# Side-chain replacements in a minibinder against Mini-ribonuclease 3

Target, Mini-ribonuclease 3 from Bacillota: MIELKFPNLTRVNPDELSPAVWAYIGDAVYELFVRHQLVSDGTAKTQQLHKKAIARVRASYQADLVRRLEPLLSEREQEIVRRGRNVKSGHVPSGSDVLTYRYSTAFEALLGYLYLSGSLDRLEEILELVGAAHEGANDVKG

Starting binder, 89 residues: SKAEARAEALKDTKAWLGKLMYKKKRLLDFADYQGNPSEQLKAALAAQLKGVLNEYFDFVENTALSEDDKAYMKNEGQKLFDEFLKALQ

Modelled complex:
Amino acid sequence: MIELKFPNLTRVNPDELSPAVWAYIGDAVYELFVRHQLVSDGTAKTQQLHKKAIARVRASYQADLVRRLEPLLSEREQEIVRRGRNVKSGHVPSGSDVLTYRYSTAFEALLGYLYLSGSLDRLEEILELVGAAHEGANDVKG
Amino acid sequence: SKAEARAEALKDTKAWLGKLMYKKKRLLDFADYQGNPSEQLKAALAAQLKGVLNEYFDFVENTALSEDDKAYMKNEGQKLFDEFLKALQ
């Protein structure tokens, strides 16, 4: 059980922020979780860390995760996911990858919102579900 | 086989390049939200993407790709970073 406390940070109300800001924070939160999980699993070789990390952080996998999580989310969390999914960007390629980017943004926005709102117990619950999904994906990824 | 190892390395390298591209877009969207980011913020965002680029370079160097393919894929990553810097202007 880890309590993430950073000194001298003013608490912000994420409801006053854009979903793009939620996703910005959530990207870091998820990367930390993935790296910590891989180290905890005993992965010591740098190349294996990189290969396993990319499988878990790439946008298509994140899109799959949020779709699987959505039925388990509260109404508020589902709204957060929808708003993250609808972030407008001039930098997203049009075409076949657009849904992947939108859903991966939604996944990171959910995590970022929970972190910024101080909902750390809920964030931990979500990450436990994600961790279980990682183990299932590793088994199937074969 | 050597061919299979190279094919898998290319697939993995493309996934990493995609991560770099995705992070670039995330950071540009954040900068756009700021409207007129300070030079300090721009430098911090560039440092974040540079860190991901360096991880990408390290990954590519240690793959089964040929030396020519490694150079090519590293250049593709560098192009994304250069585009990011230009877009922050």

The site on the target combines helices and loops. Its helical surface offers Tyr24, Ile54 and Tyr101 for packing, along with acidic Asp27, Glu31 and Glu108 and basic Arg35 and Lys51. A loop stretch from Lys88 to Ser94 also contributes. The binder meets this surface mainly with its first helix, supported by its second.

All structures and binding effects described here come from computational prediction, not from measurement. Each design makes one replacement in the baseline, the best binder up to that point, and is compared with it.

## 1. Met21 to Asp

Replacing Met21 with Asp in the binder's first helix leaves predicted affinity about the same. Neither side chain keeps a steady contact with the target, so the new negative charge has no evident partner in this setting. The baseline retains Met21.

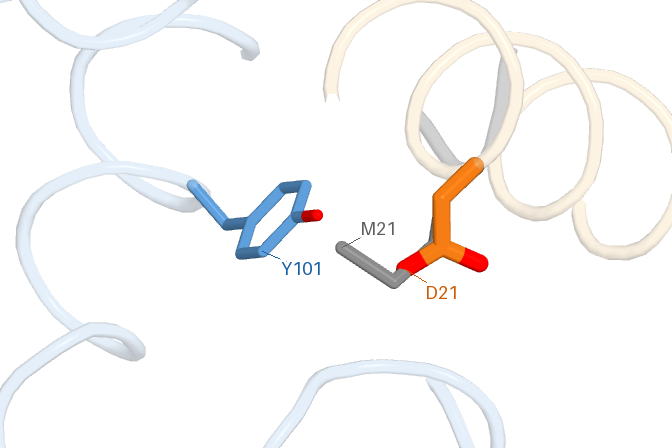
Met21 to Asp, with the old side chain in gray, the new one in orange and target Tyr101 in blue. These views use one predicted model apiece and draw its polar contacts as dashes; only those that persist from model to model count as bonds in the text.

## 2. Trp16 to Phe

Trp16 to Phe, also in the first helix, is favored by the calculation. The tryptophan rests against target Ile54, while the phenylalanine reaches target His50 as well. The smaller ring may fit this helical patch more comfortably while still offering a flat aromatic face. This design becomes the baseline.

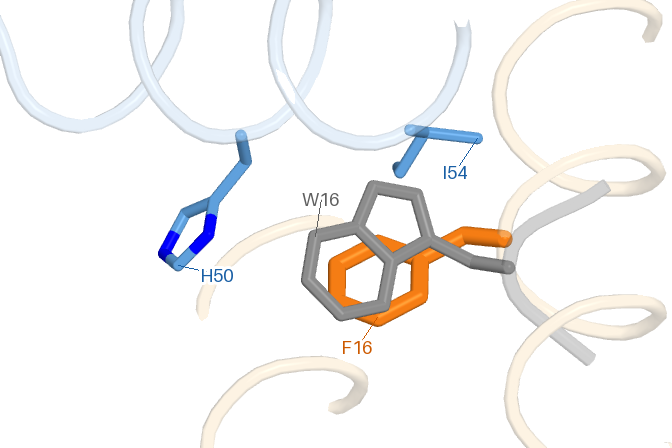
Trp16 to Phe beside target His50 and Ile54.

## 3. Lys25 to Ala

Predicted affinity rises with Lys25 to Ala. In the baseline, this first-helix lysine lies against target Tyr101 and forms a backbone hydrogen bond with it. Alanine touches both Tyr101 and His91 of the target, and binder Met21 gains contact with target Pro93. A plausible reading is that removing the long, charged side chain lets the target's loop settle against the helix. Ala25 is carried forward with Phe16.

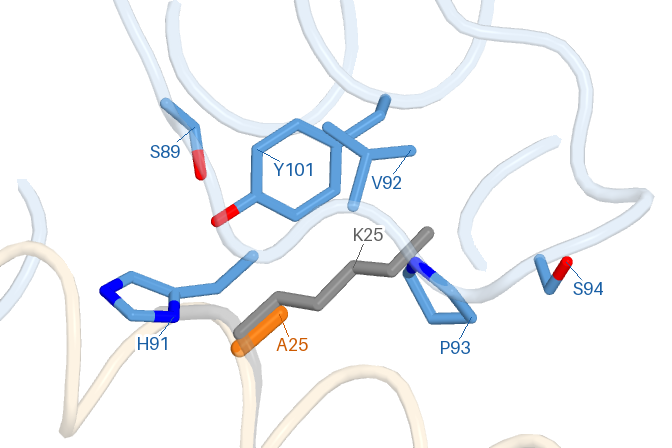
Lys25 to Ala with target His91, Val92, Pro93 and Tyr101.

## 4. Tyr22 to Val

The design with Tyr22 to Val ranks worse. From the first helix, tyrosine spans target Ala59 and Tyr101, whereas valine reaches only Tyr101. A new hydrogen bond between binder Arg26 and target Gln62 apparently does not compensate. Valine is probably too short to fill the space occupied by the ring, and Tyr22 stays.

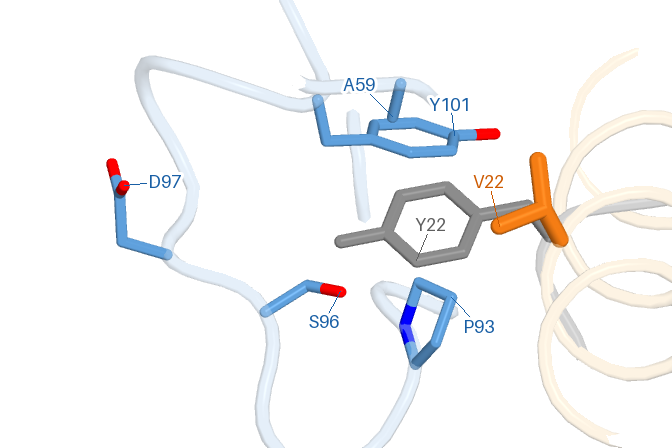
Tyr22 to Val among target Ala59, Pro93 and Tyr101.

## 5. Asp58 to Met

In the binder's second helix, Asp58 to Met is neutral in the calculation. Aspartate only grazes target Thr46 and Gln47, and methionine merely brushes Gln47. The position seems too peripheral for this exchange of a charge for a hydrophobic chain to matter. The baseline is unchanged.

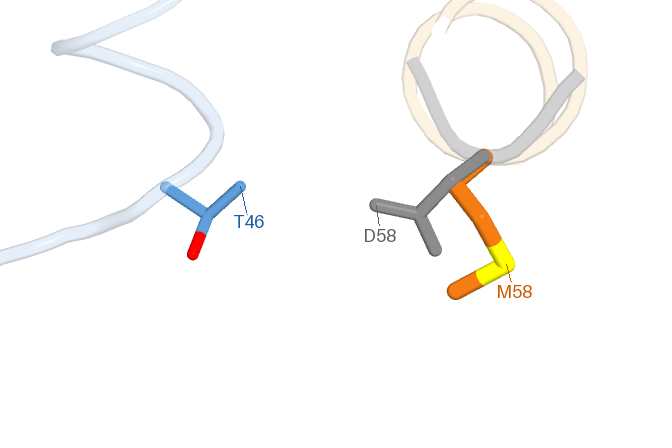
Asp58 to Met near target Thr46.

## 6. Met21 to Asp with Phe16 and Ala25 present

Made in the current baseline, Met21 to Asp is predicted to boost binding. Methionine now touches target Pro93, and aspartate keeps that contact while adding a hydrogen bond to the backbone of target Ser94. Next door, binder Tyr22 gains packing against target Pro93 and hydrogen bonds to target Gln62 and Ser104.

The same replacement makes no difference in design 1, where position 21 has no steady partner. Its contact with the loop appears with Lys25 to Ala, which suggests that Ala25 sets up the geometry that aspartate uses. Asp21 joins the baseline.

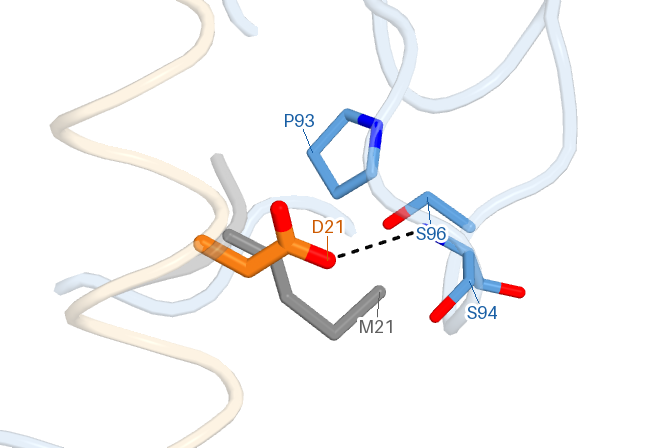
Met21 to Asp beside target Pro93, Ser94 and Ser96.

## 7. Asp29 to Phe

The calculation disfavors Asp29 to Phe. This first-helix aspartate hydrogen-bonds to target Ser89 and Tyr101. Phenylalanine cannot make those bonds and instead lies against target Ala20, Val87 and Ser89. Binder Ala25 loses its backbone hydrogen bond to target Tyr101, binder Arg26 loses its packing there, and binder Leu45 loses contact with target Tyr24. The new nonpolar contacts appear to be a poor trade for the polar network, so Asp29 is kept.

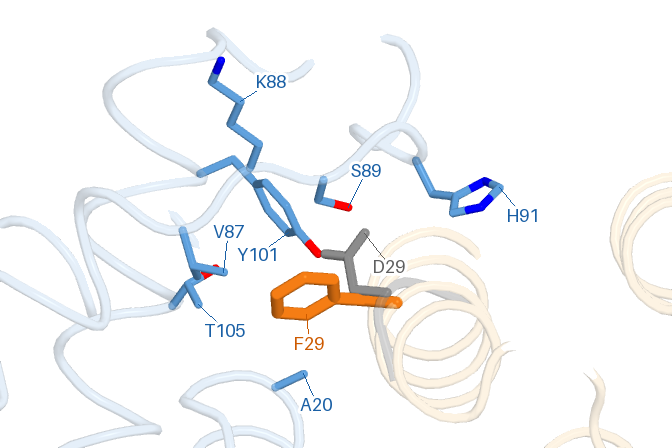
Asp29 to Phe with target Ala20, Val87, Ser89 and Tyr101.

## 8. Lys23 to His

Predicted affinity falls with Lys23 to His. Lysine extends from the first helix to form salt bridges with target Asp27 and Glu31. Histidine manages only a hydrogen bond to Asp27, and farther away binder Asn62 stops packing against target Gln47. Being shorter and mostly uncharged, histidine is probably a poorer match for this acidic patch. Lys23 remains.

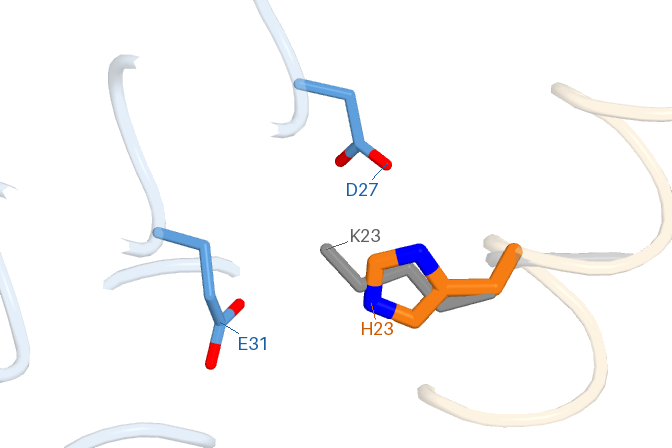
Lys23 to His facing target Asp27 and Glu31.

## 9. Leu28 to Pro

Leu28 to Pro is predicted to destabilize the complex. Leucine leans on target His91, while proline contacts target Tyr24 instead. Binder Ala25 also loses target His91, and binder Asp29 loses its hold on target Ser89. Proline lacks the backbone NH used in helical hydrogen bonding, so it may distort the first helix and shift it away from the loop. The baseline keeps Leu28.

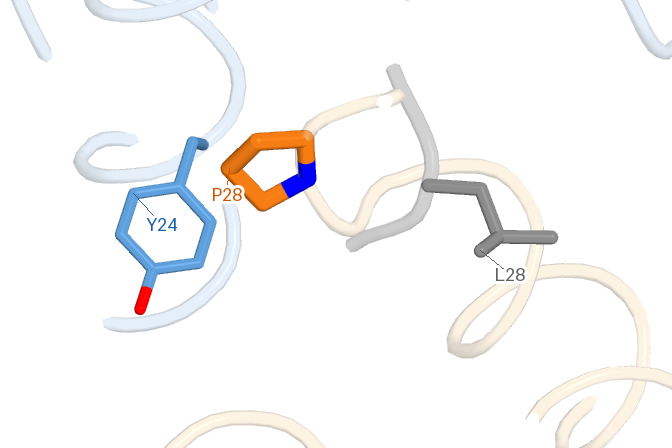
Leu28 to Pro with target Tyr24, the old binder superimposed on the new pose.

## 10. Arg26 to Tyr

With Arg26 to Tyr, the design ranks far worse. Arginine is a hub of the first helix: it forms a salt bridge with target Glu108, hydrogen-bonds to target Tyr101 and Thr105, and runs alongside target Ala23, Tyr24 and Asp27. Tyrosine retains only packing against Asp27 and Tyr101. Hydrogen bonds from binder Ala25 to target Tyr101 and from binder Asp29 to target Ser89 also disappear. A rigid, neutral ring seems unable to supply arginine's combination of reach, charge and hydrogen-bond donors, and it is not adopted.

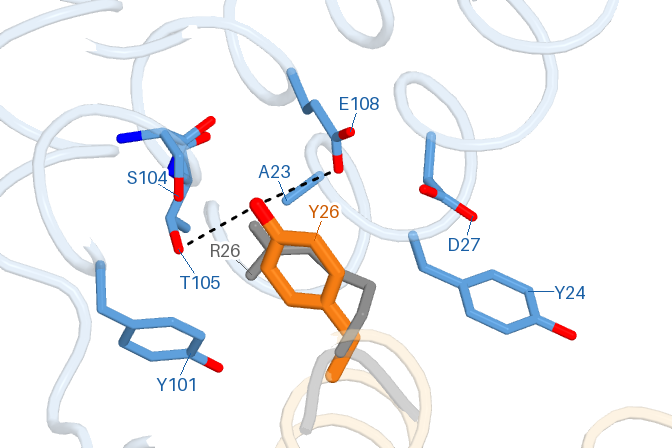
Arg26 to Tyr among target Asp27, Tyr101, Thr105 and Glu108.

## 11. Arg26 to Met

Arg26 to Met is predicted to diminish binding sharply. Methionine preserves packing against target Tyr24 and Asp27 and the backbone hydrogen bond to target Tyr101, but the side-chain hydrogen bonds and the salt bridge to target Glu108 are gone. Binder Tyr22, Leu45 and Asn62 lose contacts too. Since a flexible chain and an aromatic ring each fare so poorly, the likely requirement is arginine's charged guanidinium group. Arg26 stays in place.

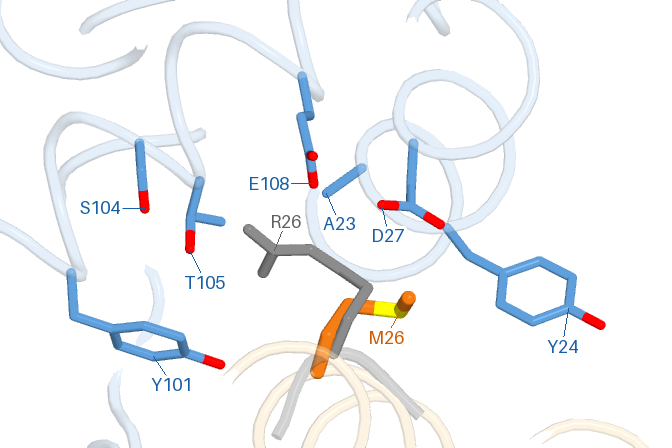
Arg26 to Met with target Tyr24, Asp27, Tyr101 and Glu108.

## 12. Lys23 to Glu

Lys23 to Glu is disfavored by the calculation. The salt bridges to target Asp27 and Glu31 give way to a negative charge close to those same acids, and binder Tyr22 loses contact with target Ser104. Repulsion probably contributes here, but the histidine result in design 8 suggests that giving up the salt bridges is already costly. Lysine is retained.

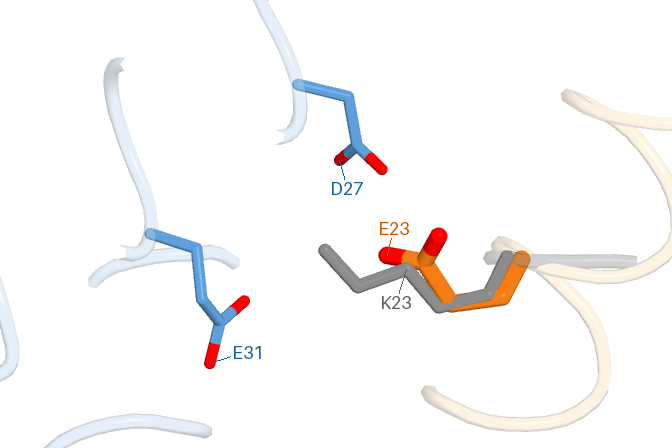
Lys23 to Glu beside target Asp27 and Glu31.

## 13. Glu8 to Asn

Predicted affinity holds about level with Glu8 to Asn, early in the first helix. Glutamate forms a salt bridge with target Lys51, whereas asparagine has no lasting partner. Elsewhere, binder Tyr33 trades target Ser18 and Val21 for Val87. The bridge may be dispensable because binder Asp12 also pairs with target Lys51. The baseline continues with Glu8.

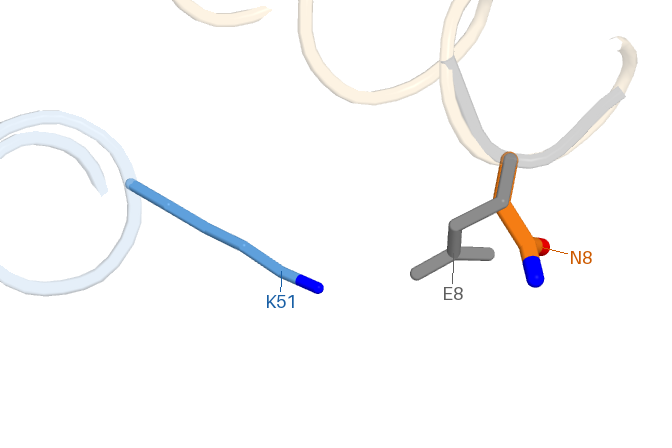
Glu8 to Asn near target Lys51.

## 14. Asp29 to Tyr

Asp29 to Tyr ranks worse than the baseline. Tyrosine touches target Ala20 and Val87 and hydrogen-bonds to the Ala20 backbone, but it gives up aspartate's bonds to target Ser89 and Tyr101. Binder Ala25 loses its backbone bond to target Tyr101, and binder Arg26 loses packing against target Tyr24 and Asp27. As with phenylalanine, a bulky ring here appears to unsettle its neighbors. Asp29 is kept.

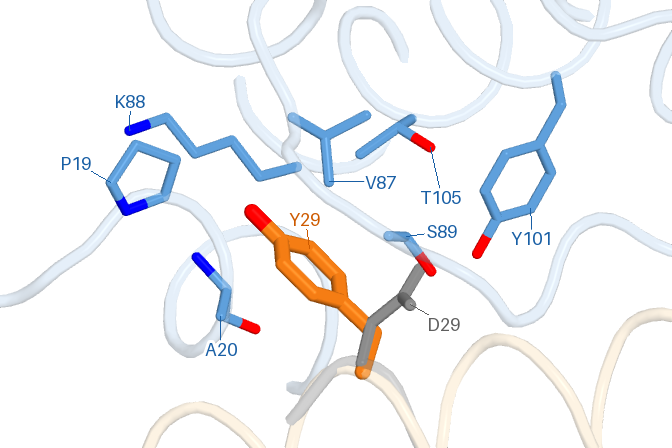
Asp29 to Tyr among target Ala20, Val87, Ser89 and Tyr101.

## 15. Phe16 to Ile

Phe16 to Ile lowers predicted affinity. Either side chain sits against target His50 and Ile54, so the local contacts do not explain the difference, although binder Glu8 loses its salt bridge to target Lys51. Design 13 suggests that this loss alone matters little. A compact, flat ring may simply fit better than branched isoleucine or larger tryptophan. Phe16 remains in the baseline.

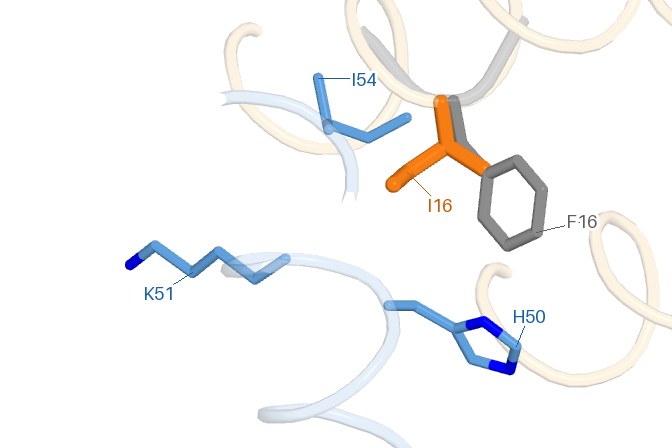
Phe16 to Ile with target His50, Lys51 and Ile54.

## 16. Gln48 to Asp

The calculation shows no clear preference for or against Gln48 to Asp. From the second helix, glutamine touches and hydrogen-bonds to target Tyr24, while the shorter aspartate makes no steady contact. The interaction seems to add little, perhaps because binder Leu27, Phe30 and Leu45 already cover that tyrosine. Gln48 stays.

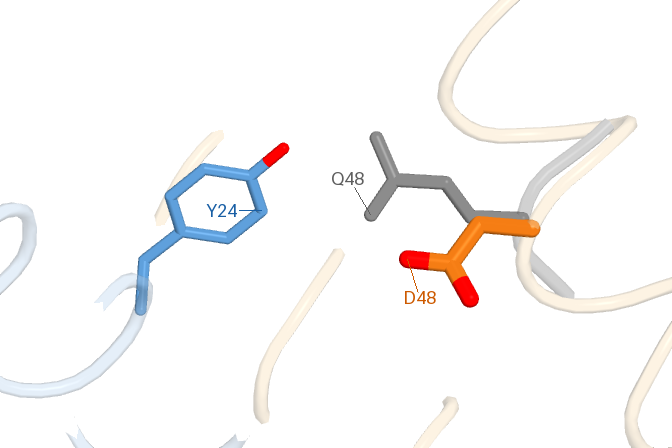
Gln48 to Asp near target Tyr24.

## 17. Tyr22 to Phe

Tyr22 to Phe ranks about level with the baseline. Removing the hydroxyl eliminates hydrogen bonds to target Gln62, Ser104 and Glu108, and contact with target Pro93 also goes. The ring still lies against target Ala59, Tyr101, Ser104 and Glu108, and binder Arg26 picks up a hydrogen bond to Ser104. Together with the valine result, this suggests that the ring matters more than its hydroxyl. The baseline keeps Tyr22.

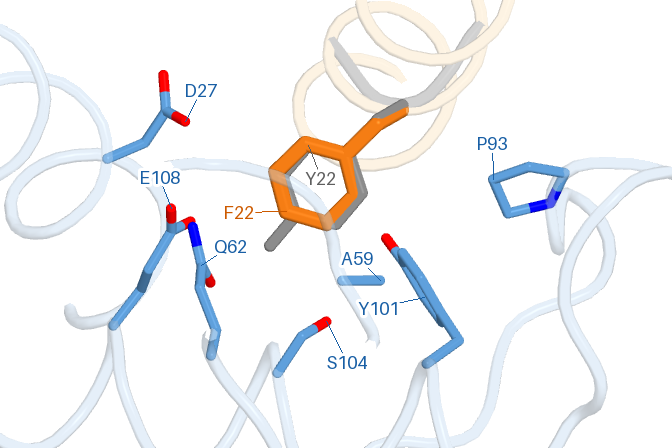
Tyr22 to Phe among target Ala59, Gln62, Tyr101, Ser104 and Glu108.

## 18. Ala25 to Pro

Predicted affinity falls steeply with Ala25 to Pro. Proline keeps alanine's packing against target His91, Pro93 and Tyr101 and adds target Val92, but the backbone hydrogen bond to Tyr101 is lost. Binder Tyr22 also loses its bonds to target Gln62 and Ser104. Proline probably strains the helix at the heart of the interface, outweighing the extra packing. Ala25 is retained.

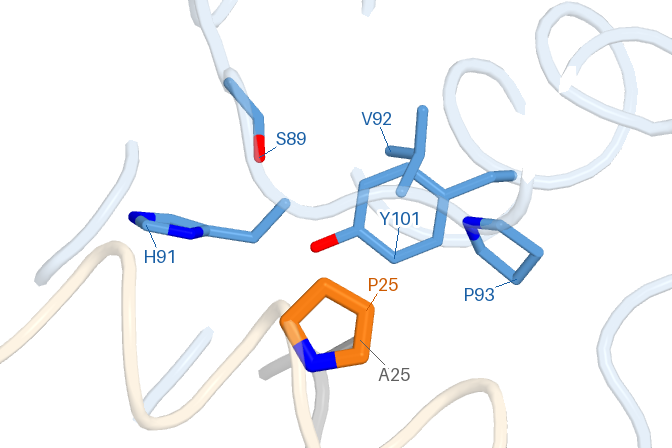
Ala25 to Pro beside target His91, Val92, Pro93 and Tyr101.

## 19. Asp21 to Ser

Asp21 to Ser is predicted to diminish binding. Serine, like aspartate, touches target Pro93 and hydrogen-bonds to the backbone of target Ser94, so the contacts leave the result unexplained. One possibility is that a charged carboxylate makes a better partner for the loop backbone than a neutral hydroxyl does. Asp21 stays.

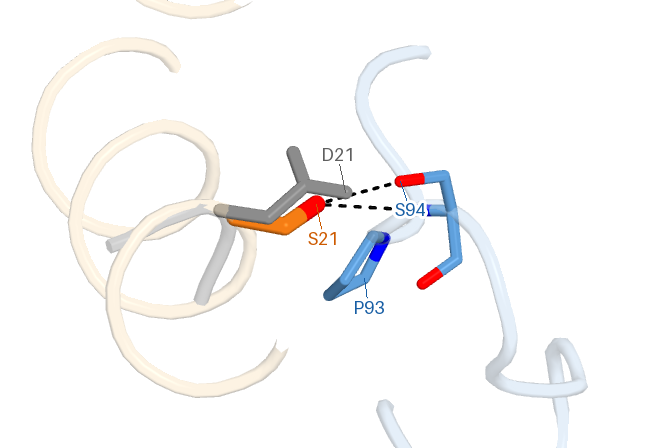
Asp21 to Ser with target Pro93 and Ser94.

## The best-ranked binder

Design 6 is the best of the series. It combines Trp16 to Phe, Lys25 to Ala and Met21 to Asp, ranks far better than the starting binder, and has a confidently predicted interface.

Final sequence: SKAEARAEALKDTKAFLGKLDYKKARLLDFADYQGNPSEQLKAALAAQLKGVLNEYFDFVENTALSEDDKAYMKNEGQKLFDEFLKALQ

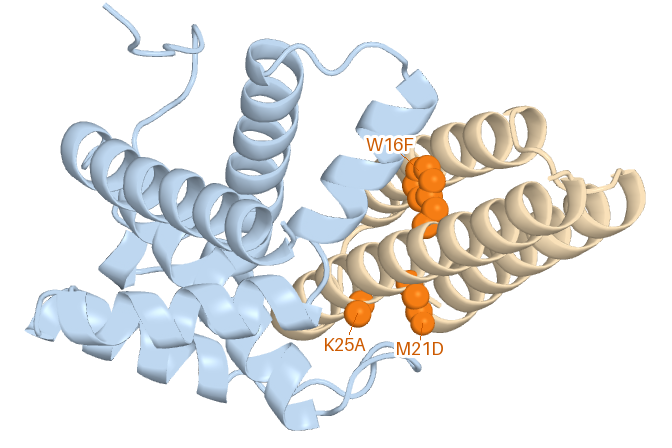
The whole final complex, with the target in pale blue, the binder in pale orange and the side chains that differ from the start as orange spheres.

## What this target wants from a binder

The predictions favor a first helix that brings positive charge to the target's acids. Binder Arg26 pairs with target Glu108 and hydrogen-bonds to Tyr101 and Thr105, while binder Lys23 bridges target Asp27 and Glu31. For packing, they favor phenylalanine at binder position 16, against target His50 and Ile54, and tyrosine or phenylalanine at position 22, against target Ala59 and Tyr101.

Along the target's loop, the preferred binder residues are a small, helix-friendly alanine at 25 and aspartates at 21 and 29, which hydrogen-bond to target Ser94 and Ser89, respectively. The predicted benefit of Asp21 appears only in the background containing Phe16 and Ala25. Binder positions 8, 48 and 58 each tolerate the one replacement tried.

The calculations argue against proline at binder positions 25 and 28, aromatic rings at 29, branched aliphatic side chains in place of the rings at 16 and 22, and serine in place of Asp21. They also disfavor giving up the positive charge at 23 and, especially, the arginine at 26.